# Swapping residues in a nanobody against a molybdopterin-binding protein

The target is a molybdopterin-binding protein from Bacteroidota, or possibly one domain of it.

Target sequence: MKKISIAIALFISTQTMAQTPLAPTENFSIEGKTDQPKTISLTDLKGLAVVHIDSLVITNHLHQKKSVLKNITGVLLKDVLEKVIITQPNPKLLSEYYFVCIASDNYKAVFSWNELFNNELGKHVMIITGVDGKTGQAMDSRIALISPTDEATGRRYVKGLQKIIIERAL

Starting nanobody, numbered sequentially rather than by an antibody scheme: QVQLVESGGGLVQAEGSLRLSCLVSGDISSSGIYGWYRQAPGKQREFVARIFSNGLKMYADSVRGRFTISKDNSKKTLYLQMGSLQPEDTAVYYCRLLSFGSYWGQGTQVTVSS

A model of the two together, with the target as the first chain:
């Protein structure tokens, strides 16, 4: 006599989420090497020229396809940044400047001033405000940033854009 | 040393279709930005469609949903499939390659009659 059924609770492997769910953003700040830091809302972006991409493959750092974004709308990052005065003593020094784009989960991507203002790439780097027919609050990240002409497009895909810091190389 | 030669233009009735081709020759890589532009009489040359080395495609709003850009790397040929053509699509169509320089084809005439 004695059956002991040990109800072994399912061993739920404790998956510590490496990152919490992305907090969506409805505005982002532009700070750093500027005398006039700004907060840019989704409404502020509506005054800029709209760009559209029908389809974009998102690839990781190993160039593996992870997803496809469809019906992408937004504005060029350079058009947003042209509203901001960079604190610099001499325009020739702009080649030493860069922008740190920071997501709400602290993911970061960097663009140089030359990439945005002195290169074909800058004609395509965009702030996304709509994907798959979802815009504003219906969009999961609300505001995102992408460089769609990158070979590994996921490397500079900043979902939940929170902050852009203007910095100068030391 | 890079040459681009367009073909496939002609006269077509409204709502019709055409497929333009652009044969690329010379010492080029498969990487580069290929595009189609057009110029109507008395107007500035305007962007129509573009395809990037990563396969990203972009279109002018006026042609989105009607035109499709594609590229066959084995044939070194850029295509523009044009559907639902309207008289306003009448123009000389140019292909372009942006690589180490900017290269243009000679153009091919597309005329859409009503």

All structures and binding changes here are computed predictions, not laboratory measurements.

## N54D and K57Y

This mutant puts a negative charge at binder position 54 and replaces the lysine at 57 with an aromatic ring, both in CDR2. The starting design cannot be placed reliably on the target, so neither old residue has known contacts.

The prediction: probably a worse binder. The mutant has no dependable placement either, which leaves no contacts to explain the decline. The starting design remains the incumbent, the best so far.

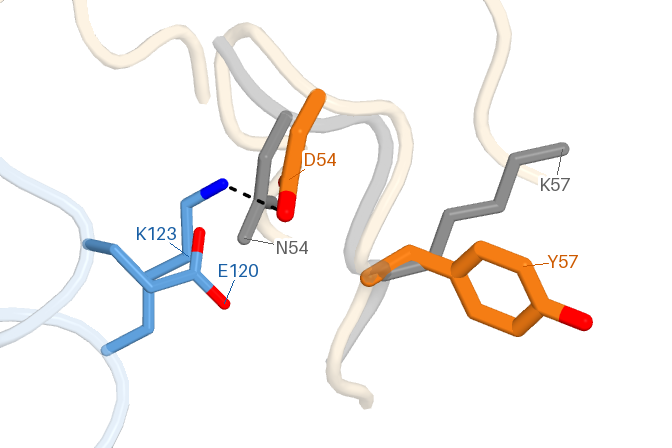
N54D and K57Y with target E120 and K123, the old binder laid onto the new pose; old side chains are gray, new ones orange and target residues blue. Dashes in these pictures mark polar contacts in a single prediction; the text counts only contacts that most of the models share.

## L56V and Y59G

Again in CDR2, binder L56 shortens to valine and Y59 loses its side chain. Their original contacts are likewise unknown.

Scoring the pair suggests better binding, and the mutant becomes the incumbent. A defined interface appears: binder V56 rests against target I53 and L56, while the backbone of G59 hydrogen-bonds with target H52, including a backbone-to-backbone bond. A compact hydrophobic side chain may suit this nonpolar stretch of strand, but the swaps arrive together, so neither can take the credit.

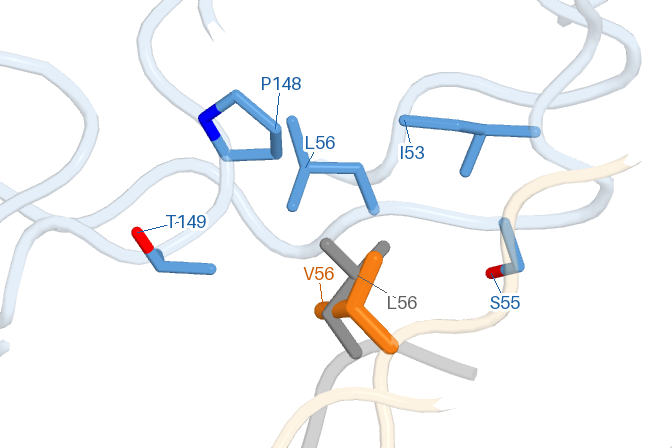
L56V with target I53, S55, L56, P148 and T149.

## G59P

Binder G59, whose backbone bonds to target H52, becomes proline.

For this variant, the predicted affinity declines sharply, and the incumbent stays. The model can no longer settle on a binding position. Proline has no backbone NH to donate and restricts the chain's shape, so it probably disrupts the pairing with the target strand.

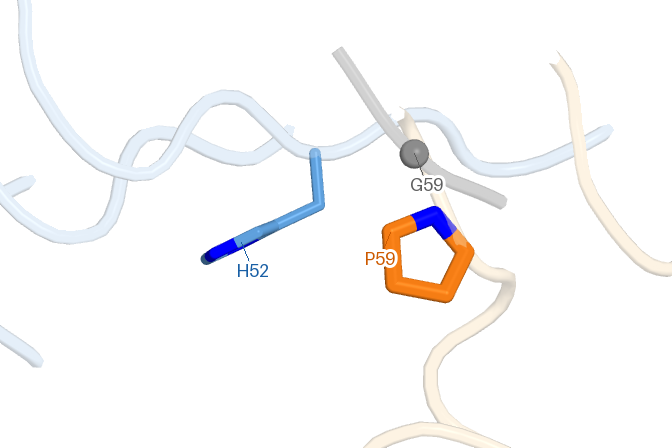
G59P with target H52.

## G59Y and L98V

Binder position 59 returns to tyrosine from the glycine that pairs with target H52. In CDR3, L98, which leans on target E120, shrinks to valine.

Modelled binding under these swaps is improved, and both carry forward. Y59 keeps the backbone pairing and adds contact with target D54, while V98 still meets E120. Binder D61 now touches and hydrogen-bonds to H52. In exchange, binder F47, M58 and A60 lose contacts with target V51, L76 and H52, respectively.

The added contacts around H52 may outweigh those losses, though neither swap is tested alone. Notice that glycine at 59, despite belonging to an earlier gain, proves dispensable.

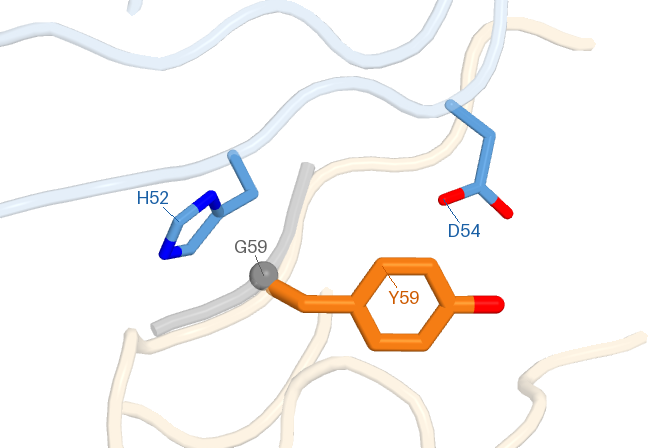
G59Y with target H52 and D54.

## K57L and M58V

Binder K57, which only grazes target H52, I53 and D54, becomes leucine. Its neighbor M58, nestled among target V51, I53, H124 and M126, becomes valine.

The predicted affinity of this mutant trails far behind that of the incumbent, which stays. No reliable binding arrangement survives. A short, branched valine plausibly cannot reach across the patch that methionine covers, although K57L may contribute too.

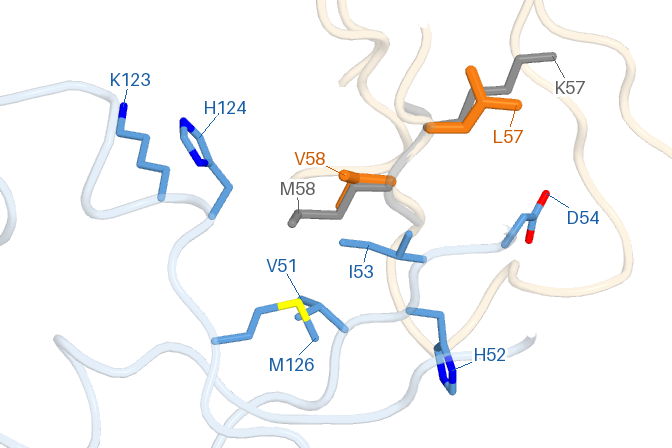
M58V and K57L laid onto the earlier design's pose, with target V51, H52, I53, D54, K123, H124 and M126.

## S102E

In CDR3, binder S102 becomes a negatively charged glutamate. The serine makes no consistent contact with the target.

The prediction: probably a better binder, so S102E joins the incumbent. The glutamate also stays clear of the target, and the contacts do not explain the gain.

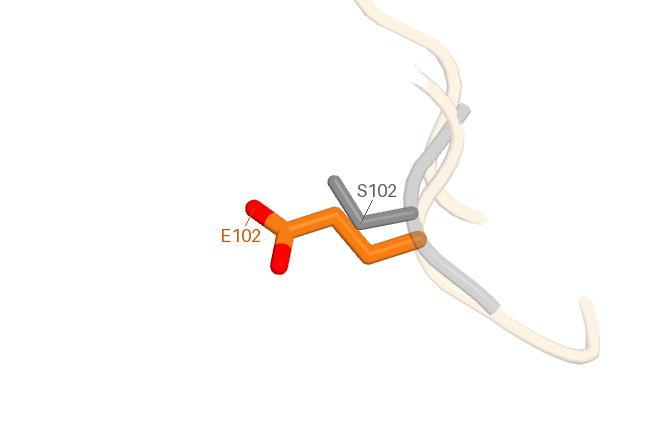
S102E, with no target residue close enough to be drawn.

## M58L and R96K

Binder M58, lying against target V51, I53, H124 and M126, becomes leucine. In CDR3, R96 becomes lysine; the arginine forms a salt bridge with target E120, close to the like-charged target K123.

Scoring these swaps suggests much poorer binding, and the incumbent is unchanged. Both look conservative, yet the mutant has no trustworthy placement. Leucine branches where methionine is slender and flexible, and lysine keeps the charge but lacks arginine's broad hydrogen-bonding group. Either difference could matter.

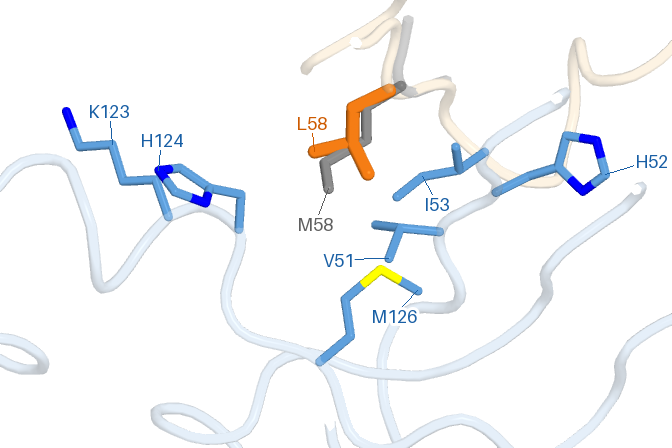
M58L with target V51, H52, I53, K123, H124 and M126.

## V56Y and R96I

Binder V56, in contact with target I53, grows to tyrosine. R96, the salt-bridge partner of target E120, becomes isoleucine.

For this variant, the computed affinity falls steeply, so neither swap is kept. The binding position again becomes uncertain. Isoleucine cannot make a salt bridge, and tyrosine may crowd the target strand, but the two effects cannot be separated.

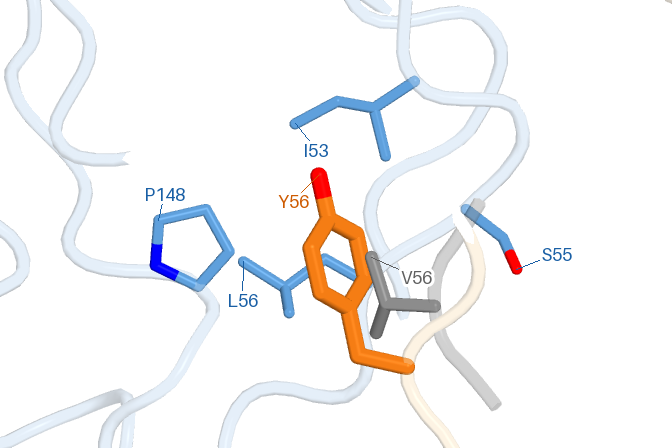
V56Y with target I53, S55, L56 and P148.

## R96D

Here binder R96, paired with target E120 and near target K123, changes alone to the oppositely charged aspartate.

Predicted binding under R96D is impaired, and the incumbent stays. D96 makes no lasting target contact, while binder R50 now presses against K123, bringing positive charges together. This single swap gives the clearest evidence that arginine is useful at 96, probably because it reaches E120 and complements its charge.

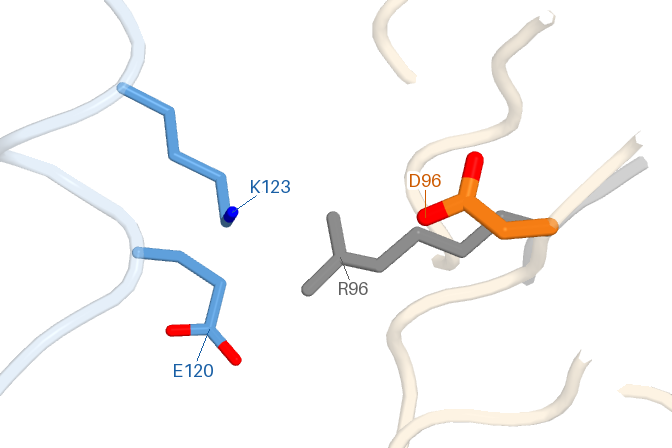
R96D with target E120 and K123.

## G32A

In CDR1, binder G32 gains a methyl group. The glycine has no regular contact with the target.

The affinity conferred by G32A is predicted to exceed that of the incumbent, so the swap carries forward. Alanine makes no lasting contact either. It might steady the loop by limiting backbone freedom, but the contacts themselves offer no explanation.

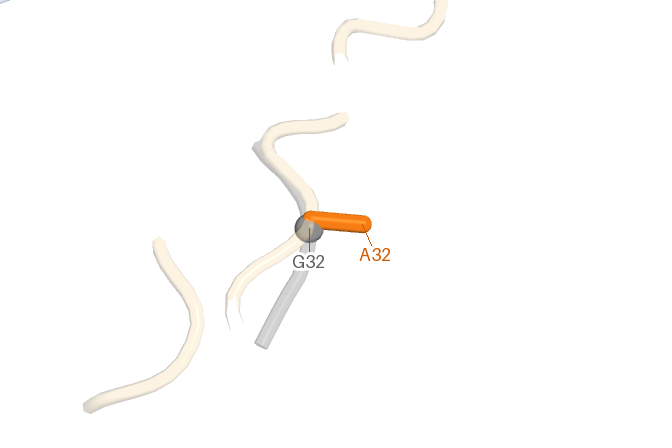
G32A, with no target residue near enough to be drawn.

## R50K and R96W

In CDR2, binder R50, which hydrogen-bonds to the backbone of target K123, becomes lysine. R96, bridged to target E120, becomes tryptophan.

The prediction: probably a worse binder, leaving the incumbent in place. K50 preserves the bond to K123 and makes its own salt bridge with E120, against which W96 now lies. The target glutamate thus still has a charged partner, which suggests that the bridge's origin and geometry may matter as well as its presence. Neither swap can be blamed alone.

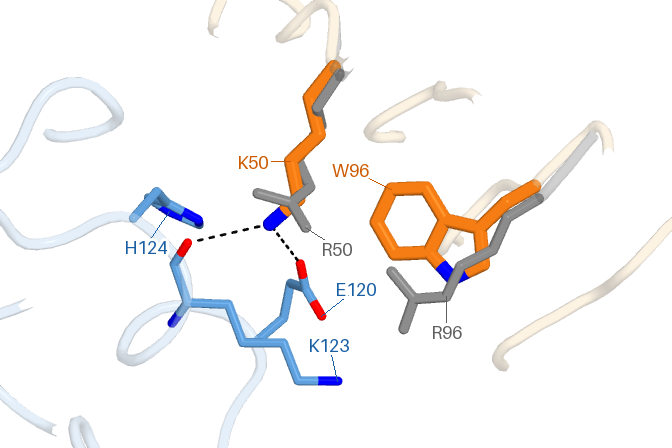
R50K and R96W with target E120, K123 and H124.

## F52S

Binder F52, in CDR2, lays its ring against target H124 and T149. This mutant replaces it with a small, polar serine.

Scoring F52S suggests poorer binding, and the incumbent keeps its phenylalanine. Serine only brushes those two residues. Binder I33 and R50 gain contact with H124, and R50 with K123, while binder Y59 loses touch with target D54. The rearrangement apparently cannot replace the broad surface of the ring.

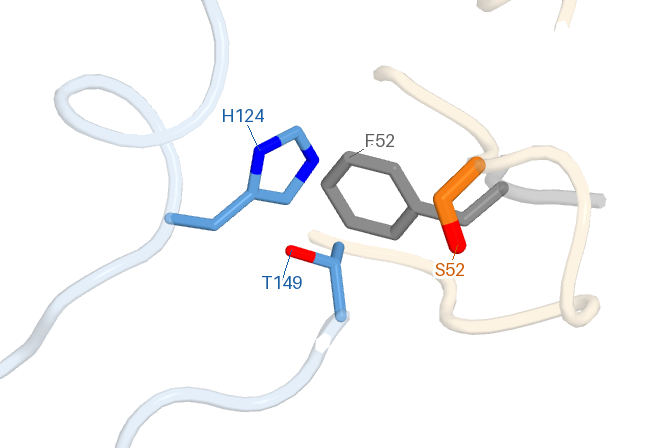
F52S with target H124 and T149.

## I33E and M58F

In CDR1, binder I33, at the edge of contact with target E120, becomes glutamate. M58, set among target V51, I53, H124 and M126, becomes phenylalanine.

For this variant, the modelled affinity drops substantially, and the incumbent stays. The binder shifts on the target. E33 sits near the like-charged E120, and F58 keeps I53 and H124 but trades V51 and M126 for target P148 and T149.

Binder R50 gains a salt bridge with E120, N54 bonds to the backbone of target D150, and V56 reaches target L56. However, R50 loses its bond to K123, and binder Y59 and D61 lose their backbone pairing with target H52 and V50. Charge repulsion, the rigid ring or both could be displacing the binder.

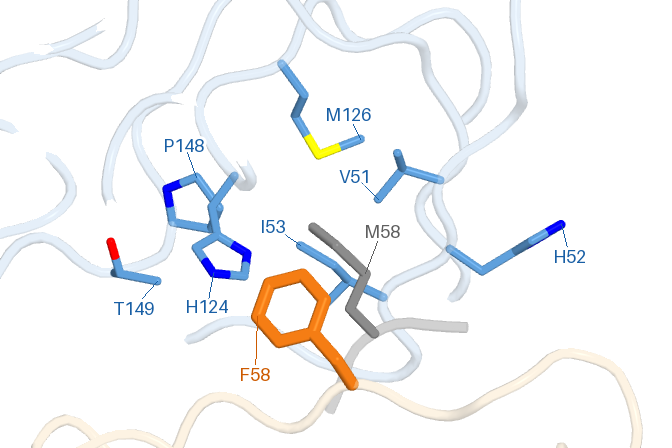
M58F with target V51, H52, I53, H124, M126, P148 and T149.

## I33A and Y59L

Binder I33, which skims target E120, becomes alanine. Y59, which pairs with the backbone of target H52 and rests on D54, becomes leucine.

Binding under these swaps is predicted to be severely impaired, so both are dropped. A33 contacts E120, and L59 retains the backbone bond but loses D54. Binder R50 and M58 gain contacts with target K123 and L76, and binder R64 hydrogen-bonds to H52.

Losing the tyrosine's contact may hurt, but an earlier incumbent managed with glycine there, and I33A may share the blame. The contacts do not account well for so large a fall.

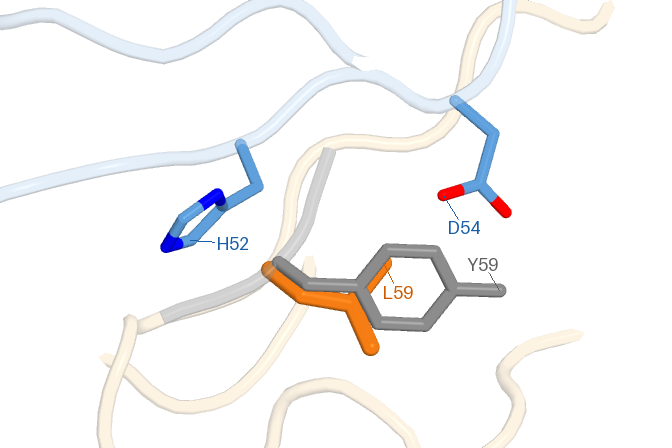
Y59L with target H52 and D54.

## N54H

Binder N54, which hydrogen-bonds to the backbone of target P148, becomes histidine.

The expected affinity with N54H trails that of the incumbent, which stays. H54 finds no consistent partner, although binder R50 gains a salt bridge with target E120. Proline's backbone can only accept a hydrogen bond, and asparagine's amide probably supplies a donor in the right place. Aspartate, tried earlier alongside K57Y, lacks such a donor, though that mutant's uncertain placement makes it weak evidence.

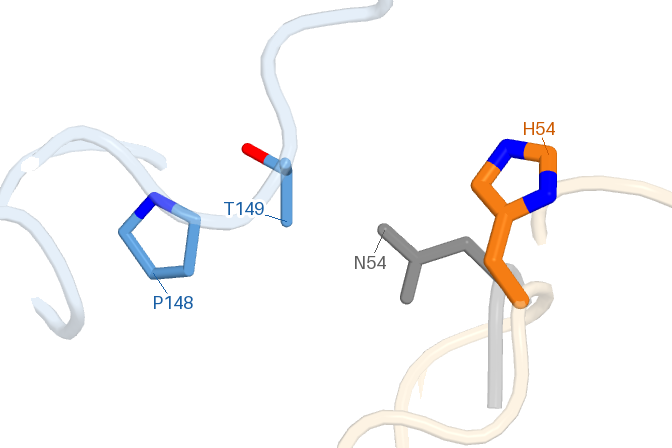
N54H with target P148 and T149.

## The final design

The best design overall carries G32A, L56V, L98V and S102E, with position 59 back at its original tyrosine. It is predicted to bind far better than the start, through a confidently modelled interface.

Final sequence: QVQLVESGGGLVQAEGSLRLSCLVSGDISSSAIYGWYRQAPGKQREFVARIFSNGVKMYADSVRGRFTISKDNSKKTLYLQMGSLQPEDTAVYYCRLVSFGEYWGQGTQVTVSS

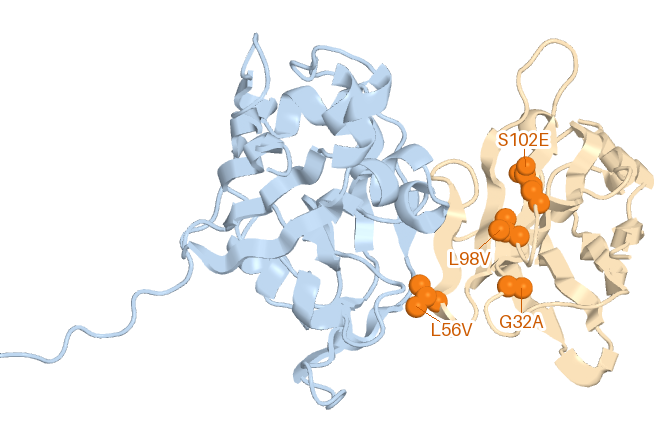
The whole final complex, with the target pale blue, the binder pale orange and side chains that differ from the start as orange spheres.

## What this target wants from a binder

The predictions favor an interface carried mainly by CDR2 and the adjoining framework. Binder Y59 and D61 pair their backbones with target H52 and V50, so position 59 needs a residue able to keep that bond. Tyrosine adds contact with target D54, and the side chains of binder D61 and R64 also engage H52.

Beside this pairing, they favor a compact valine at binder 56 against target I53, a flexible methionine at 58 across V51, I53, H124 and M126, and an aromatic ring at 52 against H124 and T149. The support for valine and methionine comes only from paired swaps.

For polar contacts, they favor asparagine at binder 54 for the backbone of target P148, arginine at 50 for the backbone of K123, and arginine at 96 for E120. Binder A32 and E102 are favored too, without direct contacts to explain why.

The predictions argue against proline at binder 59, serine at 52, histidine at 54 and aspartate at 96. Less certainly, they discourage branched or aromatic replacements at 58, a bulky ring at 56, and a negative charge at 33 beside target E120.